Researcher: The target is a metallophosphoesterase from Nitrobacteraceae: MKIWPLSDLHMELTRGWDLPGAADRPPFDVMVVAGDVMPGFARGVRWLAERVVDRPVIMVAGNHEHYGRDLDREIEKAREAATGTNVTVLQNSTAIVNGVLFLGATYWTDFDLFGTPIASMSVAAEMLNDYRKIRVDNYSRRLRPQHTLLRHRESRAFVEETLRAAPATMKRVLVTHHPVHPVGGRSRPHGHDLAGDQLAPAYMSDCSELFELGLDAAVSGHTHVSLDEIVGKTRLISNSKGYGPWTAGERWENPHFDPLFTFDI

The starting binder is a nanobody: QVKLEESGGGLVQAGGSLRLSCAASGSTFIPDLMGWFRQAPGKEREFVADIRAIALTTYYADSVKGRFTIYRDNYKNTVYLQMNSLKPEDTAVYYCNARDYDAGDEYWGQGTQVTVSS

The two are predicted to dock like this:
């Protein structure tokens, strides 16, 4: 099975680029979208359904899908928009495509990358737009780190239970927005200590215990990087466009983004 | 209003080192992208290096790779450029740049002079 993965298209902030047209696409069996296509998850679903018409599309929300919206209501709206289309929205749910099990959620983080979750949640609440631009409880309250921590724990429990119950011979692909392994951050800039970055626990988690349950691939976004690495028996994939280009001809935020990248499962 | 303040420029002999700093003030948010450009007399402004808030991913112009290191402290809203093995051709005004993609805003500092004597 050939997977076409991408994420973080940020189409609202992009000029002079669009998804490759049908004639210019790579051969693929399923498209996987690891979130942050545009604000409005239902909008992103419709946008994909209009462009990718003849193959299954698996999509999770990123944090930006919820900007200016309610965390849970936006998931419901996206599922409604996906009804009758080739787009399948995953949030603590699964899909089977050609005998391959896909598990998906936004996932969020446990704030525990450095073992200091209370401090990391406090910094996140102060500094991240997620906790200013997203609402919960039917638009009534601002999102707080405690709310995303709860969602992370729910998604982690769902993934663990699903992997334990799945047939041992079934291929398993996890799709998240937030990375489930810090390998994408292992390339620390020279002279910079990533362990000292107080915001890293809000971007990614170390969930490598899930890999022991039998996971063939994990596809993620959020960090705006290109990643194709093996950790144990699990292949970690990110193909994130990132912000922009903001004007025609400028360099890309992720110069390694490959809109034609595919991998086999 | 967001303001970028550069510091750390000056006169240095070839082979020497300087560290530039740029603090973003007047913002409650972390810029998505911070970086450095430079402009020598009679030349166009050119990219030097930049760094993302998320994952601290860096990119460098070929002319400075291996000699310059960019890093940022997201909590202090500050970006740094460590310039080692400086050459006379590194002489320029160095400008701090920041982007907030969600707001559609781009900011420039006023520049700091770096002069490398032979």
């Amino acid at each position: 099975m050939k997977i076409w993965p991408l994420s973080d298209l940020h189409m609202e902030l992009t000029r002079g680029w669009d998804l490759p047209g049908a004639a210019d696409r790579p051969p693929f069996d399923v498209m996987v979208v690891a979130g942050d296509v545009m604000p409005g998850f239902a909008r992103g679903v419709r946008w994909l359904a209009e462009r990718v018409v003849d193959r299954p599309v698996i999509m999770v929300a990123g944090n930006h899908e919820h900007y200016g919206r309610d965390l849970d209501r936006e998931i419901e709206k996206a599922r409604e928009a996906a009804t009758g289309t080739n787009v399948t929205v995953l949030q603590n749910s699964t899909a089977i495509v050609n005998g391959v099990l896909f598990l998906g959620a936004t996932y969020w983080t446990d704030f525990d990358l450095f073992g200091t979750p209370i401090a990391s949640m406090s910094v996140a609440a102060e500094m991240l737009n997620d906790y200013r631009k997203i609402r919960v409880d039917n638009y009534s309250r601002r999102l707080r780190p405690q709310h995303t921590l709860l969602r992370h724990r729910e998604s982690r429990a769902f993934v663990e239970e699903t992997l334990r119950a799945a047939p041992a011979t079934m291929k398993r692909v996890l799709v998240t927005h937030h990375p489930v392994h810090p390998v994408g951050g292992r390339s620390r800039p020279h002279g910079h200590d990533l362990a000292g970055d107080q915001l890293a626990p809000a971007y990614m988690s170390d969930c490598s215990e899930l890999f022991e349950l039998g996971l063939d691939a994990a596809v993620s976004g959020h960090t705006h990087v290109s990643l194709d690495e093996i950790v144990g028996k699990t292949r970690l994939i990110s193909n994130s466009k990132g912000y922009g280009p903001w004007t025609a001809g400028e360099r890309w935020e992720n110069p390694h983004f490959d809109p034609l990248f595919t991998f086999d499962i | 209003q967001v303001k970028l303040e550069e510091s750390g420029g000056g006169l240095v002999q070839a082979g020497g080192s300087l560290r530039l700093s740029c603090a973003a003030s007047g913002s409650t948010f972390i810029p998505d992208l911070m970086g450095w450009f430079r402009q020598a007399p009679g030349k166009e402004r050119e990219f030097v290096a930049d760094i993302r808030a998320i994952a601290l991913t860096t990119y460098y112009a070929d002319s400075v790779k291996g000699r310059f290191t960019i890093y940022r402290d997201n909590y202090k809203n500050t970006v740094y450029l460590q310039m080692n093995s400086l050459k006379p051709e590194d002489t320029a005004v160095y400008y701090c740049n920041a982007r907030d993609y969600d707001a559609g805003d781009e900011y420039w500092g006023q520049g700091t002079q770096v002069t490398v004597s032979s």

Numbering each chain sequentially, how does it sit?

Modeller: Every structure and binding effect here is a computed prediction, not a measurement. The binder's CDR1 rests against target Met127, Asn129, Arg132, Leu199 and Tyr243. CDR2 reaches target His192, Asp197, Thr223 and the Arg251–Pro255 loop, while CDR3 leans on target Trp246. Framework residues also make contact.

Researcher: Taking mutations as binder residues and their partners as target residues, what does Ala53Val/Leu56Val/Tyr59Glu do in CDR2?

Modeller: It is predicted to be severely damaging, with no reliable pose. Ala53 only grazes Tyr203, but Leu56 touches His192 and Asp197, and Tyr59 hydrogen-bonds to Asn254 and rests on Pro255. Shortening the leucine or losing the ring could be responsible.

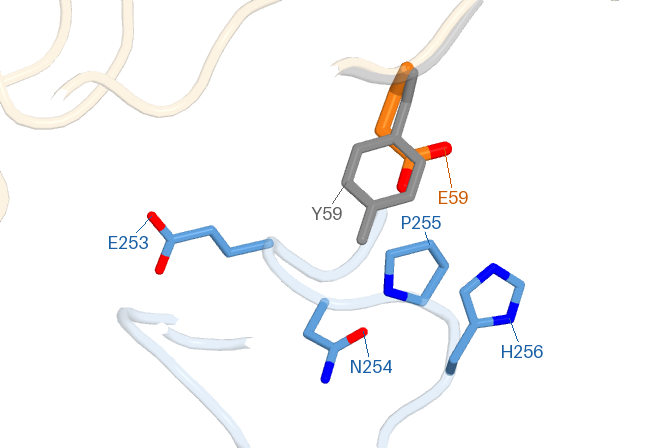
Tyr59Glu overlaid on the earlier pose near Asn254 and Pro255, with old side chains gray, new ones orange and target residues blue. In every panel, a dashed line is a polar contact in that particular model; the text goes by what most predictions agree on, which may be fewer bonds.

Researcher: And Tyr59Leu with CDR3 changes, as Tyr59Leu/Gly104Ile/Asp105Trp?

Modeller: Computed binding goes down sharply, and the placement is uncertain. Leucine cannot make Tyr59's hydrogen bond, and two residues that merely skim Trp246 become bulky. Either could matter.

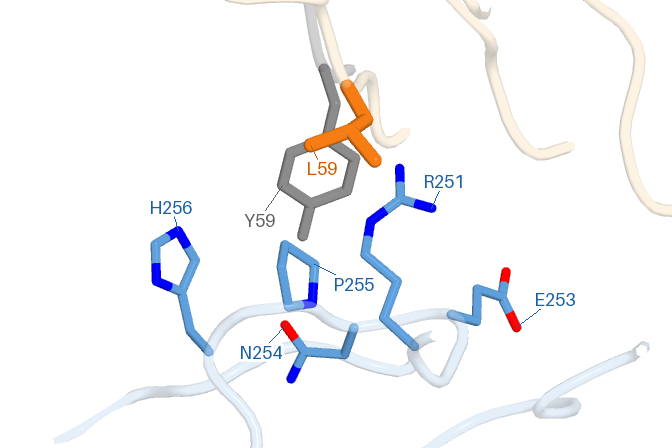
Tyr59Leu beside Arg251, Asn254 and Pro255.

Researcher: What about Tyr59Phe/Asp100Leu/Asp102Glu?

Modeller: The predicted effect is strongly negative, again without a dependable pose. Phenylalanine keeps the ring but lacks the hydroxyl, so the bond to Asn254 may count. However, Asp100 near Trp246 and Asp102 near His64 and Lys133 change too, though both touch only lightly.

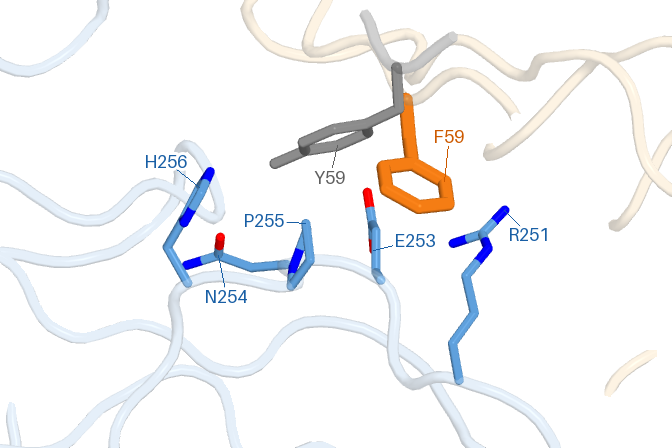
Tyr59Phe beside Arg251, Asn254 and Pro255.

Researcher: How does Asp32Leu/Tyr101Ser/Gly104Asp fare?

Modeller: It is computed to be highly unfavorable, and no convincing complex forms. Asp32 in CDR1 and Tyr101 in CDR3 both meet Tyr243, and Tyr101 also lies against Trp246. Serine probably cannot fill that aromatic patch, though its effect is not isolated.

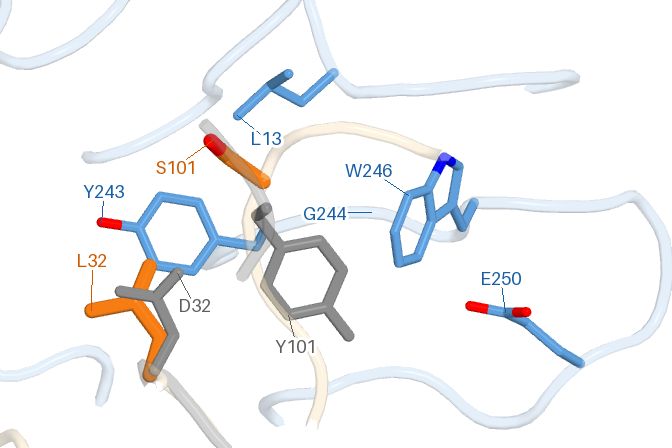
Tyr101Ser and Asp32Leu overlaid on the earlier pose near Tyr243 and Trp246.

Researcher: What happens with Asp32Ala/Arg52Pro?

Modeller: Computed binding goes down steeply, leaving the pose unresolved. Alanine offers Tyr243 less to touch. Proline cannot copy Arg52's hydrogen bond to the Glu253 backbone, and may distort CDR2.

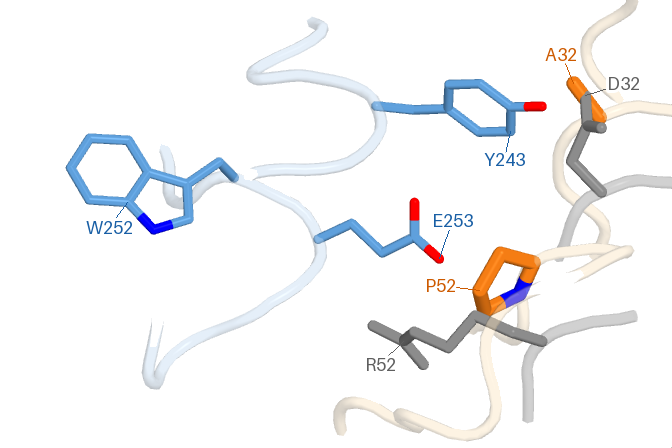
Arg52Pro and Asp32Ala near Tyr243, Trp252 and Glu253.

Researcher: And Arg52Phe/Asp100Gln/Tyr101Phe?

Modeller: This is predicted to be tolerated, without gain, so the starting design remains the current lead. Phe52 still contacts Glu253, without the hydrogen bond, Phe101 keeps Tyr243 and Trp246, and Gln100 has no lasting partner. The pose shifts, but bulk may suffice at 52 and a ring at 101.

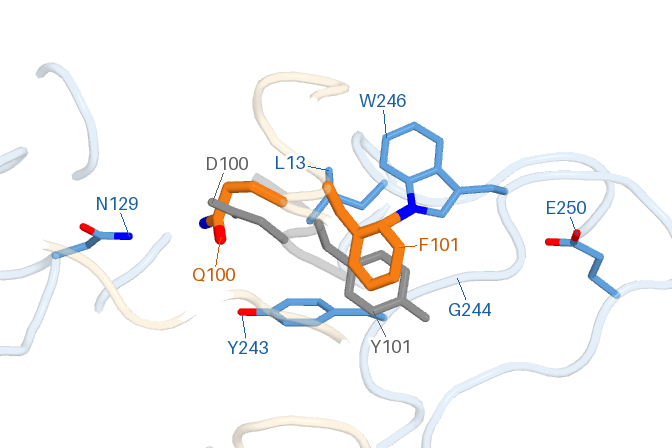
Tyr101Phe and Asp100Gln near Asn129, Tyr243 and Trp246.

Researcher: What does Leu56Ile/Glu106Asp do?

Modeller: It is computed to be unfavorable. Ile56 keeps Asp197 but trades His192 for Arg188, and the shorter Asp106 in CDR3 hardly reaches Trp246. Either loss could explain the drop.

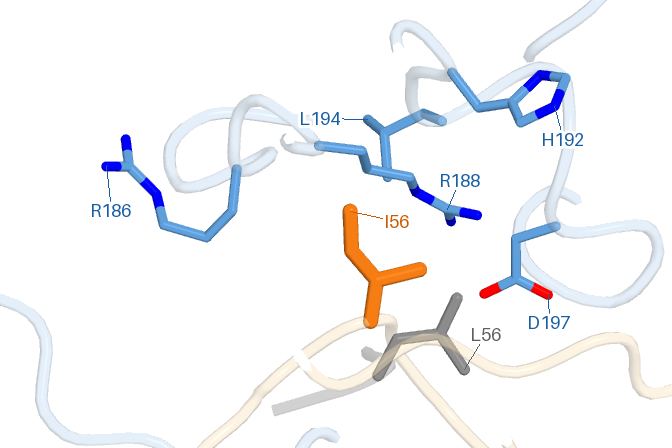
Leu56Ile beside Arg188, His192 and Asp197.

Researcher: How about Thr28Arg/Ala55Gly/Gly104Arg, across all three CDRs?

Modeller: Computed binding goes up, and this candidate becomes the current lead. Gly55 exchanges alanine's Thr223 contact for a backbone hydrogen bond to Tyr203. Arg104 reaches Leu13 and bonds to the Glu12 backbone, despite the like charge of nearby Arg15. Arg28, like threonine, only brushes Glu126 and Arg132. The new bonds plausibly help, but the credit cannot be divided.

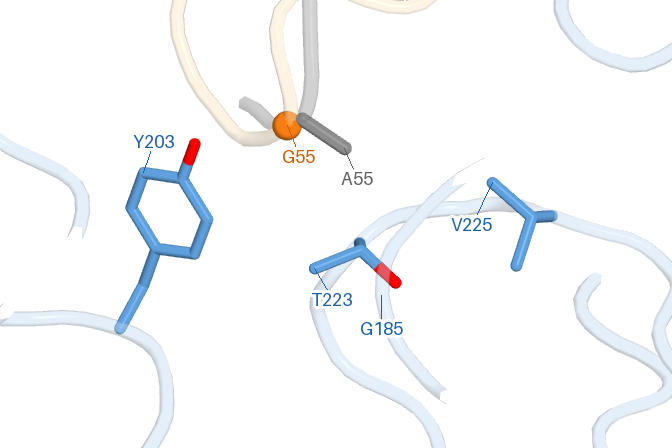
Ala55Gly near Tyr203, Thr223 and Val225.

Researcher: From that lead, what about Arg28Lys/Arg52Thr/Tyr101Ser?

Modeller: The predicted effect is heavily negative, with no trustworthy placement. Lys28 keeps the charge at a marginal contact. Threonine cannot reproduce Arg52's salt bridge with Glu253 in this lead, and serine again removes the ring facing Tyr243 and Trp246. Those two are likelier causes.

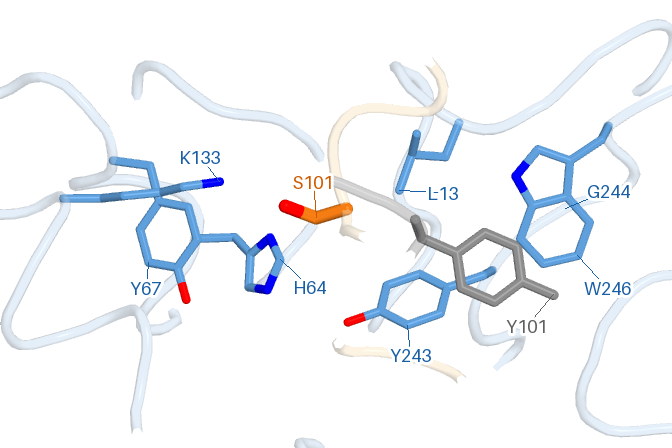
Tyr101Ser near Leu13, Tyr243 and Trp246.

Researcher: And Phe29Leu/Ile30Leu/Ala103Glu?

Modeller: It is predicted to be advantageous, and all three mutations carry forward. In CDR1, Leu29 keeps Arg132 but leaves Asn129, while position 30 moves from Met127 to Leu199. In CDR3, Glu103 forms a salt bridge with Lys133 where alanine had no regular partner. That pairing may contribute, as may new hydrogen bonds from binder Arg52 to His224 and binder Asn74 to Asp197.

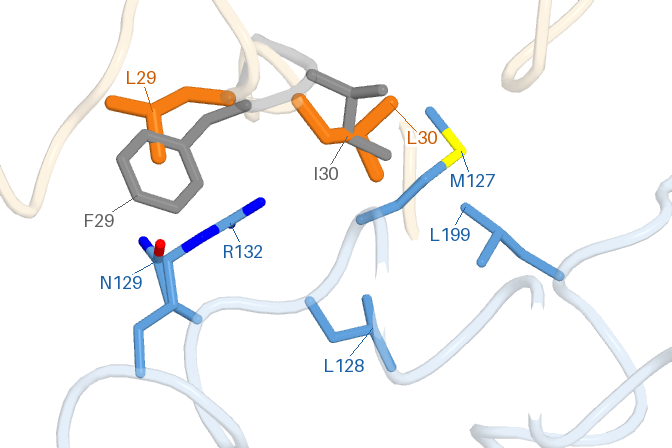
Phe29Leu and Ile30Leu near Met127, Arg132 and Leu199.

Researcher: What does Leu30Trp/Arg99Trp give?

Modeller: Computed binding goes down a long way. Trp30 touches Met127 instead of Leu199, and Trp99 in CDR3 keeps Trp246 but forfeits arginine's salt bridge with Glu250. Binder Tyr75, Asp102 and Glu106 also lose contacts, suggesting the large rings disturb the wider fit.

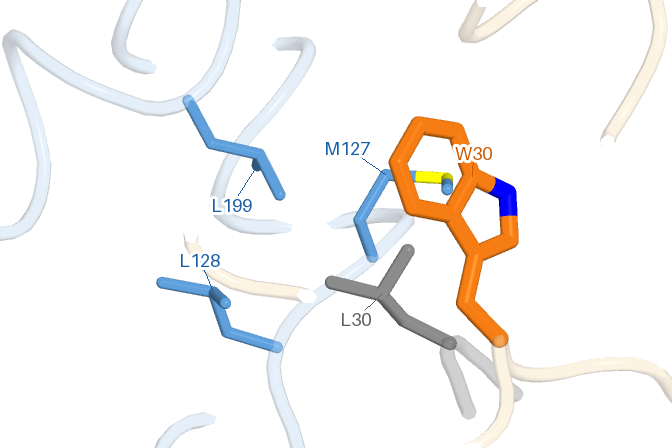
Leu30Trp near Met127, Leu128 and Leu199.

Researcher: How does Pro31Leu/Leu56Phe do?

Modeller: This candidate is computed to be favorable and takes over as the current lead. Leu56 touches only Asp197 beforehand, whereas Phe56 also spreads across Arg188, Pro189 and His192, a surface that seems to suit a flat ring. Neither residue at 31 holds the target, but removing proline may free CDR1, since Leu30 gains a backbone hydrogen bond with Met127. Gly55 loses its bond to Tyr203.

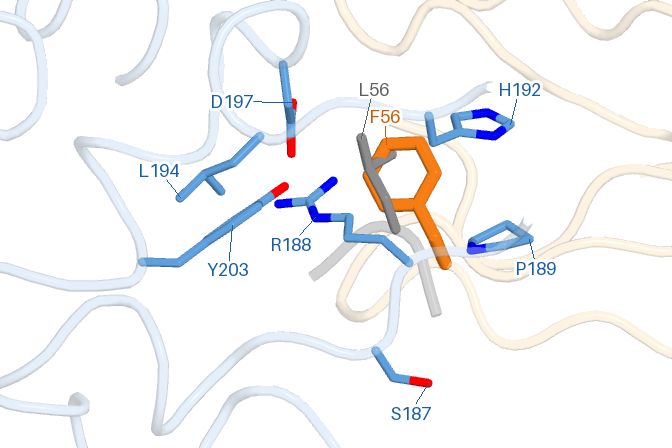
Leu56Phe among Arg188, Pro189, His192 and Asp197.

Researcher: What about Asp100Pro/Arg104Lys/Asp105Asn in CDR3?

Modeller: The predicted effect is neutral, so the lead stays. Positions 100 and 105 are peripheral before and after. Lys104 loses arginine's hold on Glu12 and Leu13, and the Arg99 bridge to Glu250 disappears. Binder Tyr101 leaves Trp246 for Leu13, His64 and Tyr67, perhaps compensating.

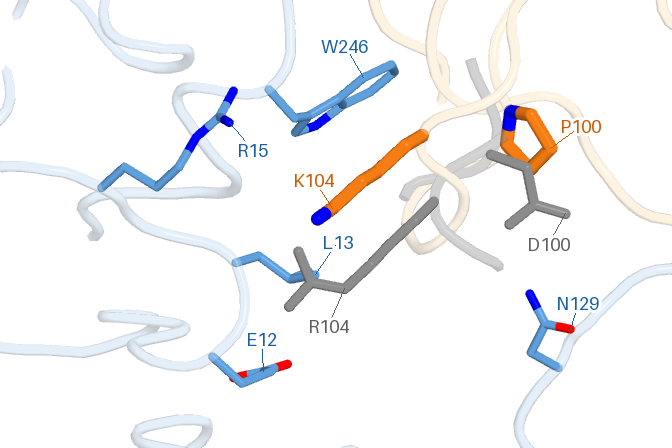
Arg104Lys and Asp100Pro near Glu12, Leu13, Arg15 and Trp246.

Researcher: And Ile54Gln/Tyr101Phe?

Modeller: It is predicted to be tolerated, but is not adopted. Gln54 in CDR2 keeps Thr223 and swaps Tyr203 for His224, while Phe101 retains only Tyr243. The Arg99 bridge is again absent, so both it and the hydroxyl at 101 look dispensable.

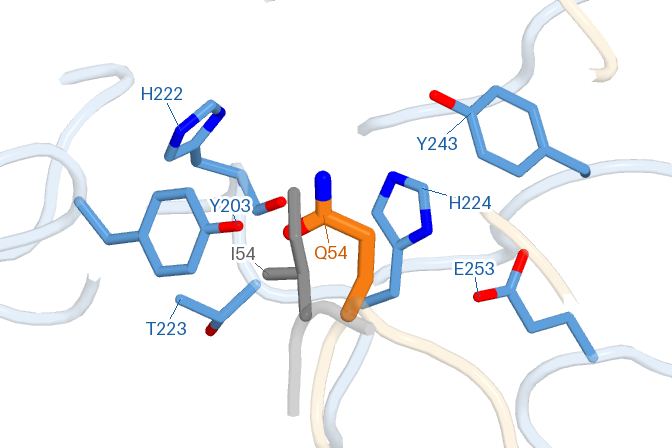
Ile54Gln near Tyr203, Thr223 and His224.

Researcher: What happens with Leu29Tyr/Gly55Asn?

Modeller: Computed binding stays about level, and the lead is unchanged. Tyr29 holds Arg132, with Met127 replacing Asn129. Asn55 bonds to the backbone of Thr223 and His224, where glycine has little contact. Binder Arg28 loses Met127 and binder Asn74 loses Leu199, possibly cancelling the gains.

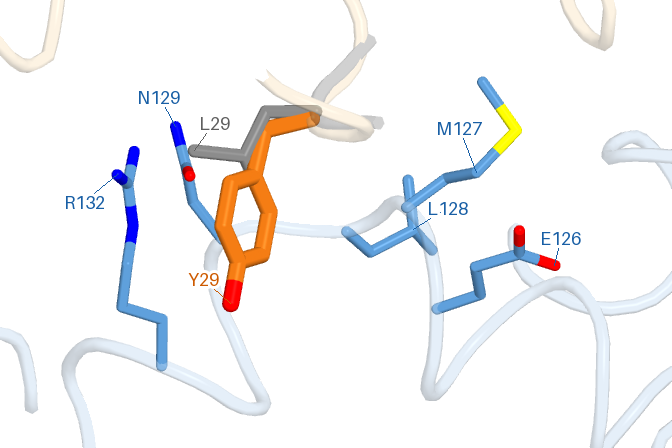
Leu29Tyr near Met127, Asn129 and Arg132.

Researcher: And Leu30Val/Gly55Tyr?

Modeller: The predicted effect is negligible, so neither mutation is kept. Val30 preserves the Met127 backbone bond and the Leu199 contact. Tyr55 fills space by Gly184, Gly185, Met204, Thr223 and Val225, but binder Phe56 loses Pro189 and binder Tyr59 loses a bond to Trp252, which may offset that.

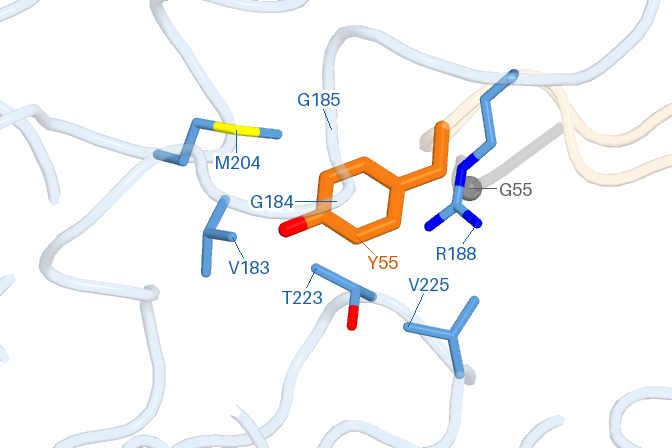
Gly55Tyr among Gly184, Gly185, Met204, Thr223 and Val225.

Researcher: Which design is best overall?

Modeller: The one carrying Thr28Arg/Phe29Leu/Ile30Leu/Pro31Leu/Ala55Gly/Leu56Phe/Ala103Glu/Gly104Arg. Its predicted binding is far better than the start's, with a confidently modelled interface in which binder Arg28 now forms a salt bridge with Glu126.

Its sequence is: QVKLEESGGGLVQAGGSLRLSCAASGSRLLLDLMGWFRQAPGKEREFVADIRAIGFTTYYADSVKGRFTIYRDNYKNTVYLQMNSLKPEDTAVYYCNARDYDERDEYWGQGTQVTVSS

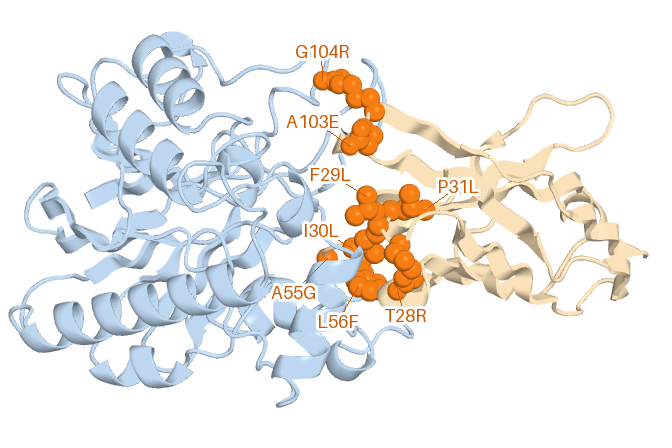
The final complex, with the target pale blue, the binder pale orange and side chains differing from the start as orange spheres.

Researcher: What does this target want from a binder?

Modeller: The predictions favor aromatic rings at binder 56, against Arg188, Pro189, His192 and Asp197, and at 101, against Tyr243. They favor a medium aliphatic residue at 30 near Met127 and Leu199, and a large side chain at 52 by Glu253. Glu103 facing Lys133 and Arg28 facing Glu126 supply complementary charges. Positions 29, 54 and 55 accept some variety.

Tyr59 and Asp32 are best kept, since every candidate replacing them loses its pose. The predictions also argue against serine at 101, proline or threonine at 52, valine or isoleucine at 56, and tryptophans at 30 and 99 together. Because every candidate combines mutations, each single-position preference remains an inference.